# A nanobody against a DUF4031 domain-containing protein

The surface that concerned us lay on a DUF4031 domain-containing protein from Pseudomonadota. Our binder, a nanobody, covered one face of a helix, the end of a second helix, and the loops leaving both. Every structure and binding outcome here was computed, and none was measured.

Target sequence: MTVYVDNEQIQWRGKLWCHMVADTLPELHEFAQKLGLRRSWFQDHGQYWHYDITVSKRNMALALGAVPGDKRTIVTCAKKLKEEN

Starting nanobody: QVQLVESGGGLVQAGDSLRLSCAASGLTLSNYHVGWFRQAPGREREFVASILRNGRIGYGTDSVKGRFAISRDNAKNTMYLQMNSLKPEDTAVYYCAAFSVVRNTGATFYWGQGTQVTVSS

The predicted pose of the binder on its target:
């Protein structure tokens, strides 16, 4: 049971953003609460379900036990989250 | 009150080792997640290593994993960062932290003041 974060650092609205996913949706939402993310920030409008997180939140996620994920891992988890929920 | 004090930083040559210490007072480290972060000039603070309350250890990057080792001594209320095979890229101010999760508000951090590590080539 693992939470993954990438390091894409996508520029948007003056901030750098990364993606956070997990093996299951309950784990993802529980971990998001630990980071102080709002449930309404969850992205479920496409085929890649995820949270967007800033670099600062990414550092917090890693410190709390998230692991770096490569592109294949992130995409696979994001698709699986939608397919199984 | 709560205080975390880093020591062991300094100027070293590439390839050297250093051991950073972080002594805590005003809290019991075994009740917290503990970790090390670093910040180089002009860069954002970055996660280096952690020990979760349940003993799980994490490292921030592959370049740190295998060279650095985090540990703690609960009897001394102290955590450590053993830094081996140091590189110029490791030059930064290193901060220790004790942190816990408050439900629905995120993590709360206690930070040390930082200790400078400079690795010359």
């Amino acid at each position: 049971m693992t939470v993954y974060v990438d390091n894409e650092q996508i520029q948007w609205r003056g901030k750098l953003w990364c993606h956070m996913v997990a093996d299951t949706l309950p784990e993802l939402h529980e971990f998001a609460q630990k980071l102080g993310l709002r449930r309404s920030w969850f992205q479920d409008h496409g085929q890649y379900w995820h949270y967007d997180i800033t670099v600062s939140k990414r550092n917090m996620a890693l410190a709390l036990g998230a692991v770096p994920g490569d592109k294949r891992t992130i995409v696979t988890c994001a698709k699986k989250l939608k397919e199984e929920n | 009150q709560v205080q975390l004090v880093e020591s062991g930083g300094g100027l070293v040559q590439a390839g050297d080792s250093l051991r950073l210490s972080c002594a805590a007072s005003g809290l019991t480290l075994s009740n917290y997640h503990v970790g090390w972060f670093r910040q180089a000039p002009g860069r954002e603070r970055e996660f280096v290593a952690s020990i979760l309350r349940n003993g799980r250890i994490g490292y921030g990057t592959d370049s740190v994993k295998g060279r650095f080792a985090i540990s703690r001594d609960n009897a001394k209320n102290t955590m450590y960062l053993q830094m081996n095979s140091l590189k110029p890229e490791d030059t930064a101010v290193y901060y220790c932290a004790a942190f816990s999760v408050v439900r629905n508000t995120g993590a709360t951090f206690y930070w040390g003041q930082g200790t400078q590590v400079t690795v010359s080539s």

Numbering ran sequentially along each chain, without an antibody scheme. Each mutant was built on the best design so far, the current lead, and compared with it.

## The helix face around target L64

We began with V to A at position 101 and F to L at position 109, both in CDR3. Predicted binding was far worse than that of the starting design. Binder V101 had rested against target K34 and L64, and binder F109 against target M60. The mutant could not be placed reliably. Smaller side chains may have covered too little surface, though neither substitution was isolated.

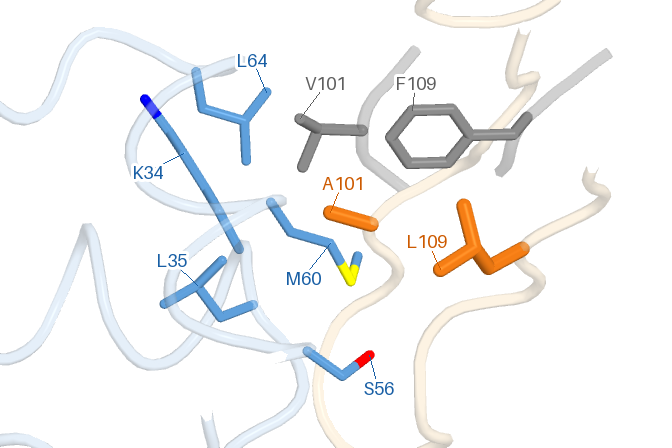
V to A at position 101 and F to L at position 109, with old side chains gray, new ones orange, and target residues including K34, M60 and L64 blue. Here and below, any dashes link polar atoms that lie close in one sampled model; the discussion ignores those that don't recur across predictions.

S to A at position 50, in CDR2, pushed predicted binding sharply downward. The serine had hydrogen-bonded to the backbone of target A63, and with alanine no dependable arrangement emerged. Since only a hydroxyl was removed, that bond probably helped anchor the nanobody.

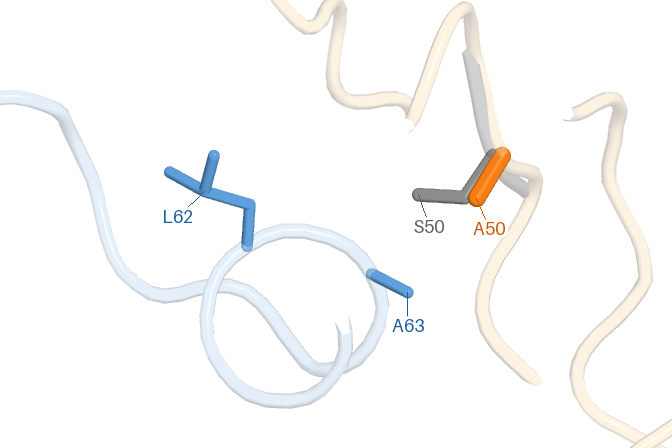
S to A at position 50, overlaid on the earlier pose beside target L62 and A63.

The mutant with H to K at position 33, in CDR1, was expected to bind far more weakly. The histidine had only grazed target L64, and the mutant's placement was uncertain, so the contacts did not explain a loss this large.

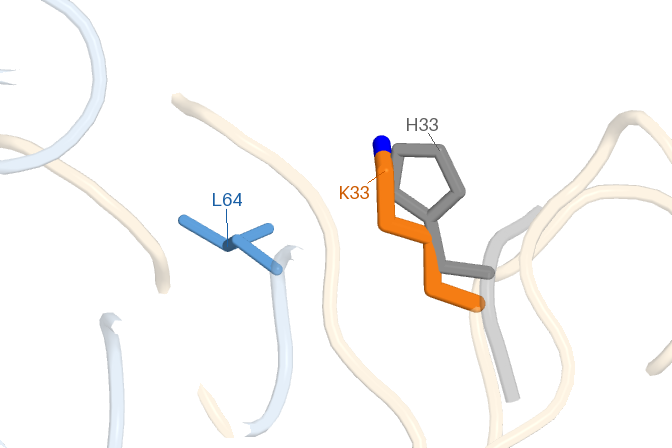
H to K at position 33, near target L64.

With S to P at position 50, the modelled binder badly underperformed the current lead. It found no convincing fit. Like alanine, proline lacked a hydroxyl for the backbone of target A63, and its ring may also have strained the binder's strand.

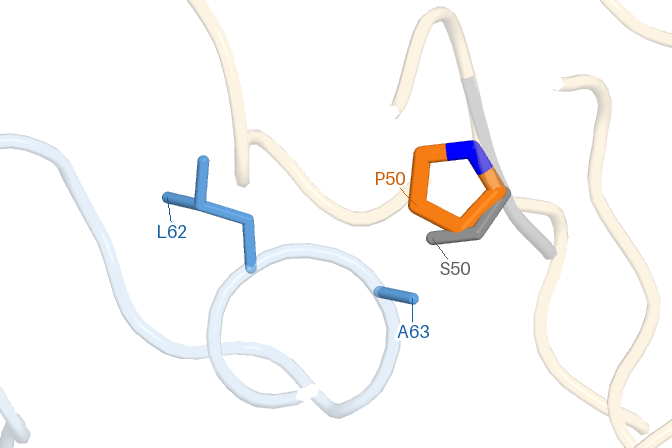
S to P at position 50, superimposed on the earlier pose with target L62 and A63.

For L to Y at position 52, in CDR2, with V to Y at position 101, the predicted interface was far worse. Both original side chains had leaned on target L64. Two bulky rings might have crowded that spot, but there was no trustworthy complex to inspect.

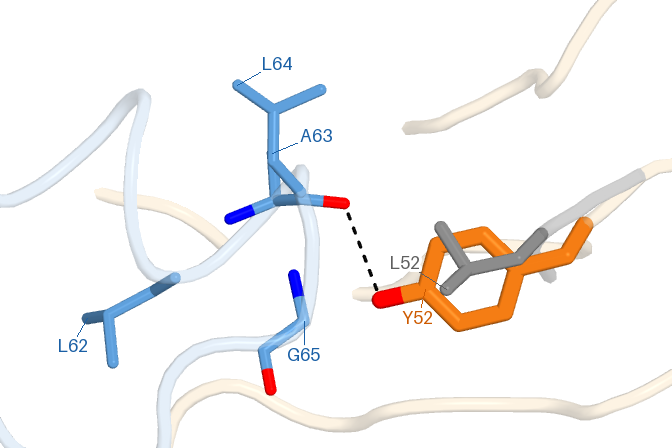
L to Y at position 52, facing target L62 through G65.

Computed binding after L to N at position 52 was far worse than that of the current lead. A polar amide replaced the hydrocarbon that had touched target L64, and no clear binding mode remained. This design may have relied on that nonpolar contact.

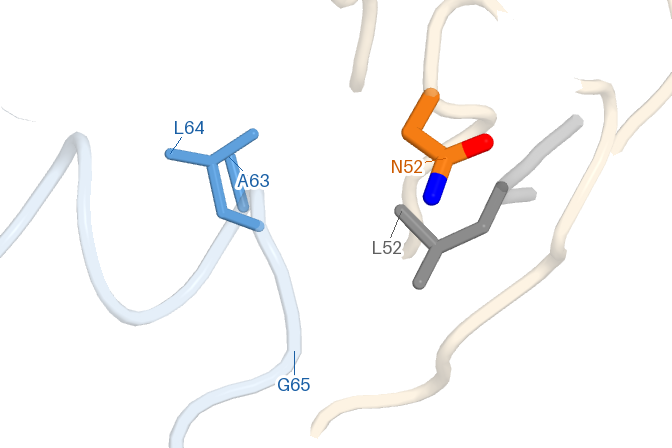
L to N at position 52, with target A63, L64 and G65.

L to V at position 52 drove predicted binding steeply downward. Valine was nonpolar but shorter, and again the placement was unreliable. In the starting design, at least, hydrophobicity alone seemed insufficient beside target L64, and reach or shape may have counted too.

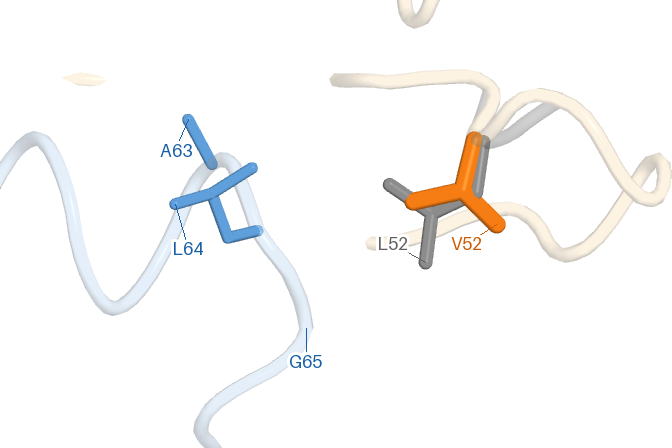
L to V at position 52, laid onto the earlier pose near target A63, L64 and G65.

## The helix end and the adjoining loop

The mutant with G to N at position 58, in CDR2, was predicted to bind more strongly and became the current lead. Glycine had made no lasting contact, whereas asparagine hydrogen-bonded to the backbone of target A63. Helix ends often leave carbonyls exposed, which plausibly suited the amide. Elsewhere, binder R103 and N104 gained hydrogen bonds to target Q33 and binder A107 settled against target M60, while binder F37 lost its contact with target A63.

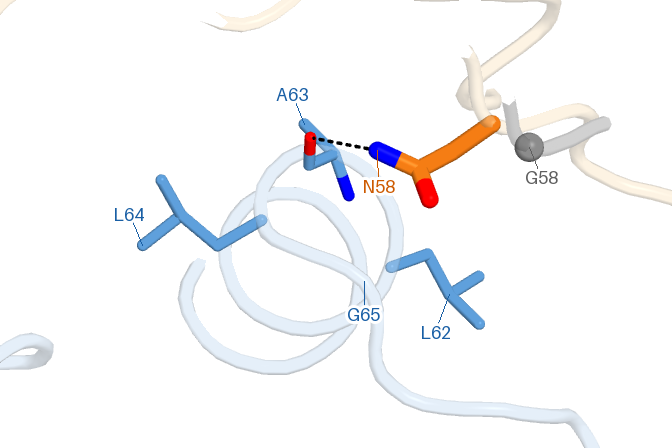
G to N at position 58, alongside target L62 through G65.

With L to T at position 52 and A to P at position 107, the modelled binder performed much like the current lead, so neither was kept. Threonine only brushed target A63 and L64, and binder N58 lost its hydrogen bond. However, proline touched target L35 as well as M60, and binder H33 came against target L64. Those gains may have made the leucine dispensable in this background.

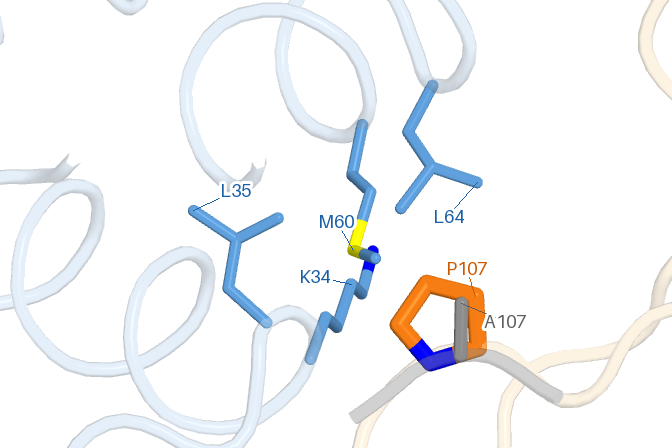
A to P at position 107, among target K34, L35, M60 and L64.

For R to F at position 56 with N to Q at position 58, the interface was predicted to be worse. The arginine had skimmed target L64 and G65, while phenylalanine found no steady partner. Glutamine lay against target G65 without asparagine's bond to target A63, perhaps because it was too long. Binder R103 and N104 also lost their bonds to target Q33, and regained contacts with target A63 and K34 apparently did not compensate.

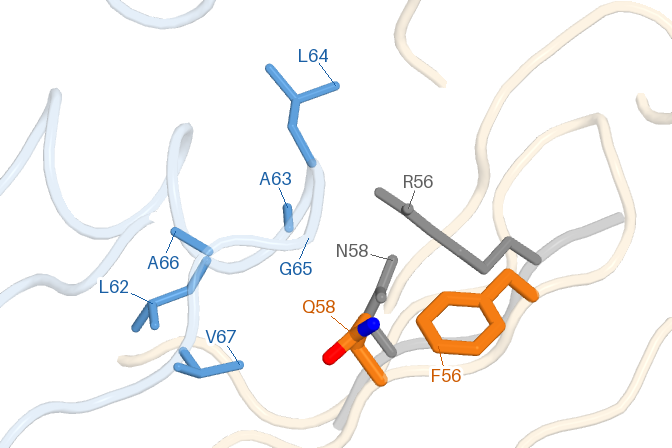
R to F at position 56 and N to Q at position 58, with target L62 through V67.

Predicted binding after F to Y at position 99 and V to G at position 101 was far worse than that of the current lead. Tyrosine preserved this CDR3 ring's contacts with target A63 and L64 and added a hydrogen bond to the A63 backbone. Glycine gave up valine's contacts with target K34 and L64, while binder N58 and A107 lost their holds on target A63 and M60, respectively. The missing valine was a plausible cause, though the tyrosine could not be cleared.

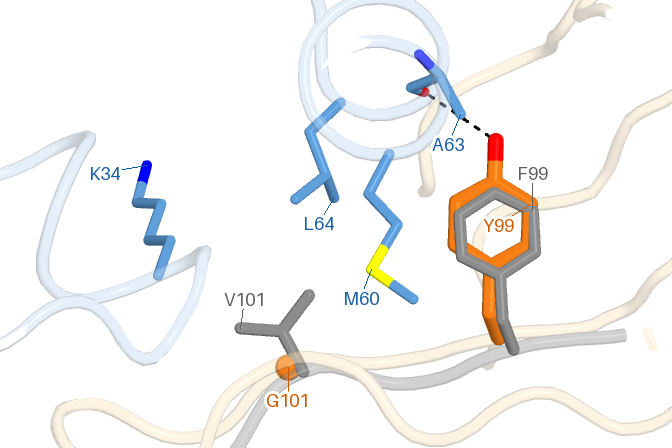
F to Y at position 99 and V to G at position 101, with target K34, M60, A63 and L64.

Together, S to H at position 50 and R to K at position 56 pushed computed binding far downward. No reliable complex emerged. The arginine had been marginal in this lead, so suspicion fell on replacing the small serine, bonded to target A63, with a bulky ring. That reading fitted the alanine and proline mutants too.

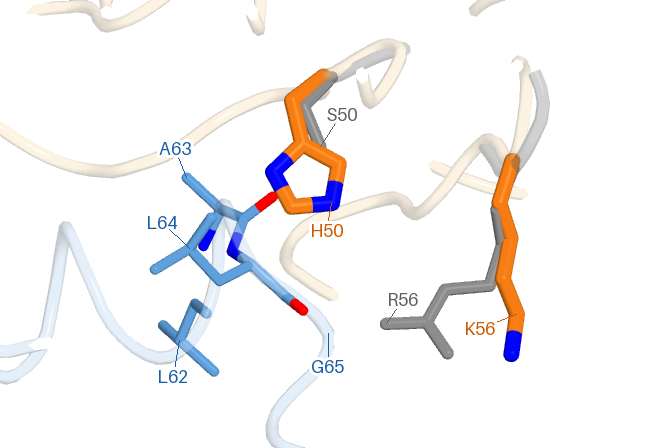
S to H at position 50 and R to K at position 56, overlaid on the earlier pose by target L62 through G65.

## CDR3 and the target surface beside it

All told, the mutant with N to G at position 104 and G to Q at position 106 was expected to bind more strongly. It became the current lead, retaining binder N58. The new glycine still bonded to target Q33 through its backbone, and glutamine lay against target L35 and G36, which the old glycine had hardly reached.

Binder F37 returned to target A63, and binder R56 pressed against target G65 and bonded to its backbone. In exchange, binder N58 and R103 lost their hydrogen bonds, and binder V101 left target L64. Better coverage of the loops may have helped, but neither substitution could claim the credit alone.

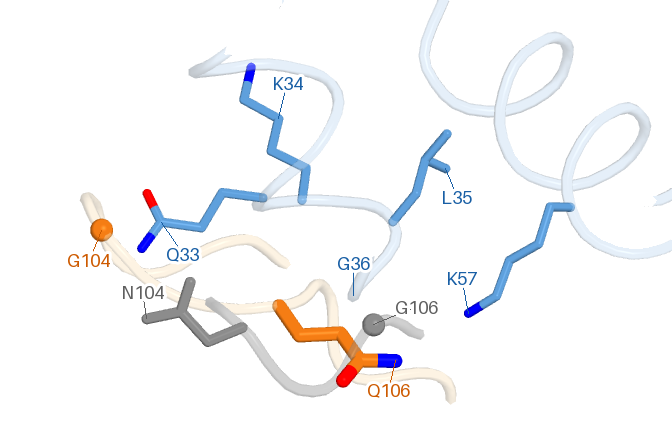
N to G at position 104 and G to Q at position 106, with target Q33 through G36 and K57.

With T to I at position 108, the binder was predicted to perform like the current lead, and threonine stayed. Neither side chain engaged the target steadily, so the added hydrocarbon presumably had nothing to cover.

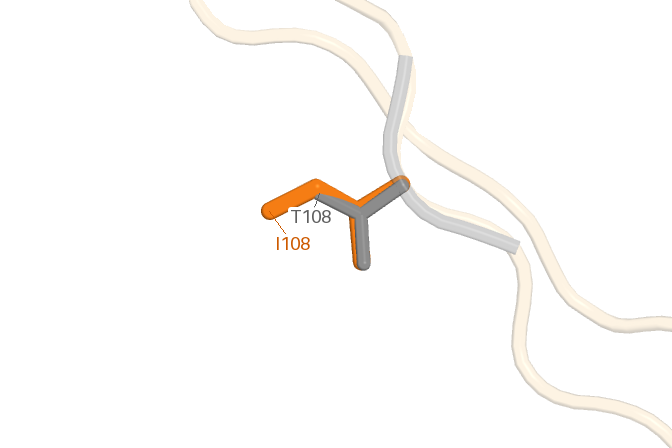
T to I at position 108, with no target residue close enough to draw.

For R to P at position 103, the computed interface was worse than the current lead's. Neither residue held a contact with the target here, leaving the result unexplained. Proline may have restricted the loop's shape.

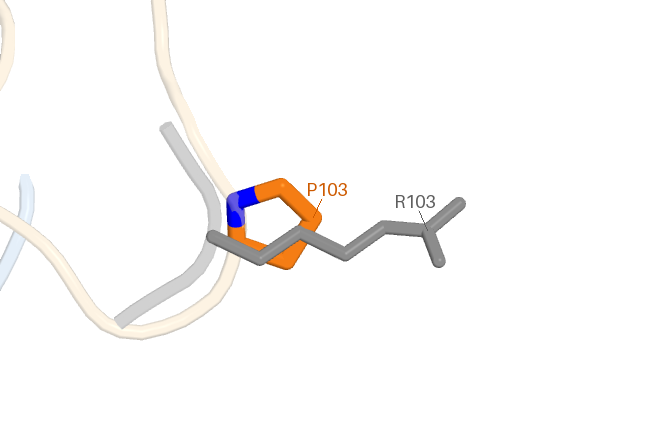
R to P at position 103, with no target residue near enough to show.

Predicted binding after R to N at position 56 and A to P at position 107 was worse than that of the current lead. Asparagine lost arginine's grip on target G65. Proline again touched target L35 and M60, but this time at the cost of a backbone-to-backbone bond with target K34. Binder F37, G104 and Q106 also lost contacts, while binder N58, V101 and R103 recovered theirs. The trade was apparently unfavorable.

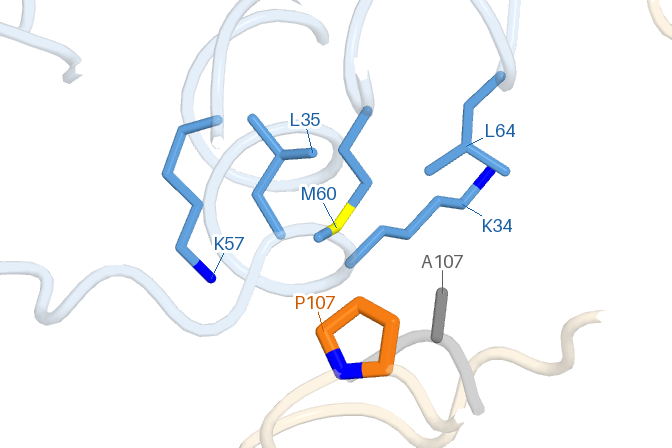
A to P at position 107, beside target K34, L35, K57, M60 and L64.

V to R at position 102 left predicted binding basically where it was, and it was not carried forward. Neither residue made lasting contact with the target, which probably explained why a new charge mattered so little.

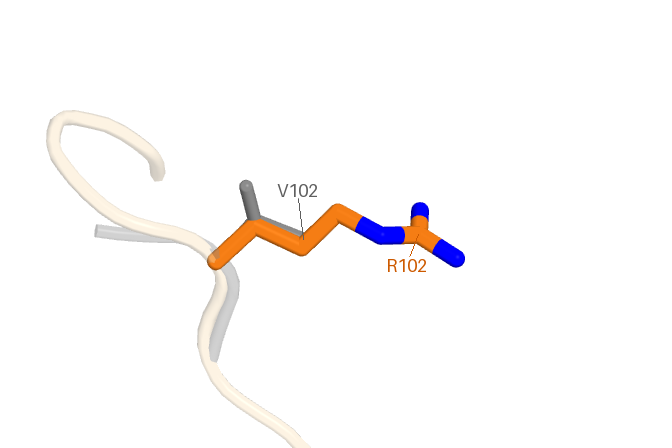
V to R at position 102, with no target residue within drawing range.

The mutant with F to Y at position 109 was predicted to bind far more weakly. Both rings rested on target M60. Binder F37 gained contact with that methionine, and binder Q106 lost target L35, shifts that hardly explained so large a drop. The added hydroxyl may have been poorly accommodated in nonpolar surroundings.

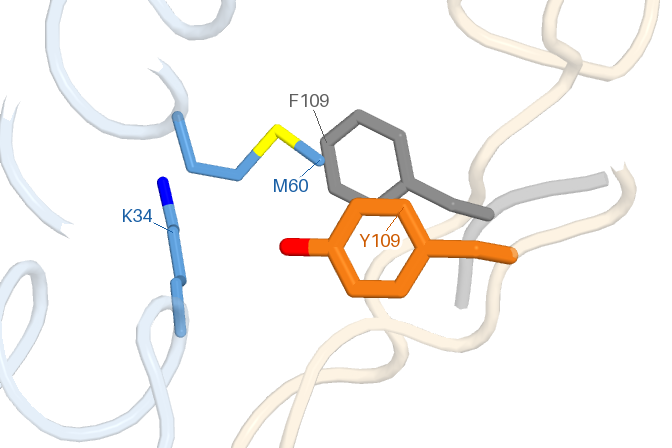
F to Y at position 109, next to target K34 and M60.

## The interface as a whole

The best design carried G to N at position 58, N to G at position 104 and G to Q at position 106. Its predicted binding was far better than the starting design's, with moderate confidence in the modelled interface.

Final nanobody: QVQLVESGGGLVQAGDSLRLSCAASGLTLSNYHVGWFRQAPGREREFVASILRNGRINYGTDSVKGRFAISRDNAKNTMYLQMNSLKPEDTAVYYCAAFSVVRGTQATFYWGQGTQVTVSS

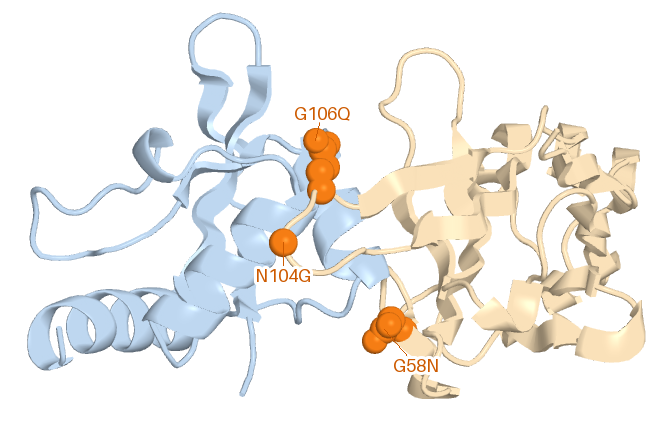
The whole final complex, with the target pale blue, the binder pale orange, and side chains that differ from the start as orange spheres.

So what did this target want? The predictions favored nonpolar cover for its helix face, with phenylalanines at binder positions 37, 47 and 99 around target A63, binder L52 on target L64, binder V101 on target K34, and binder F109 on target M60. Framework residues E44 and R45, never varied, extended the contact to target V55 and N59.

Around that core, they favored hydrogen bonds to the target's backbone, from a small serine at binder position 50, a long arginine at 56 and the main chain at 107. Asparagine at 58 helped when introduced, although its bond did not persist, and binder G104 and Q106 worked as a pair beside target Q33 through G36.

The predictions argued against replacing binder S50, putting lysine at 33 or proline at 103, and adding a hydroxyl at 109. Changing binder L52 was tolerated in only one combination, and every pair that altered binder V101 fared badly. The substitutions at binder positions 102 and 108, away from the target, made little predicted difference.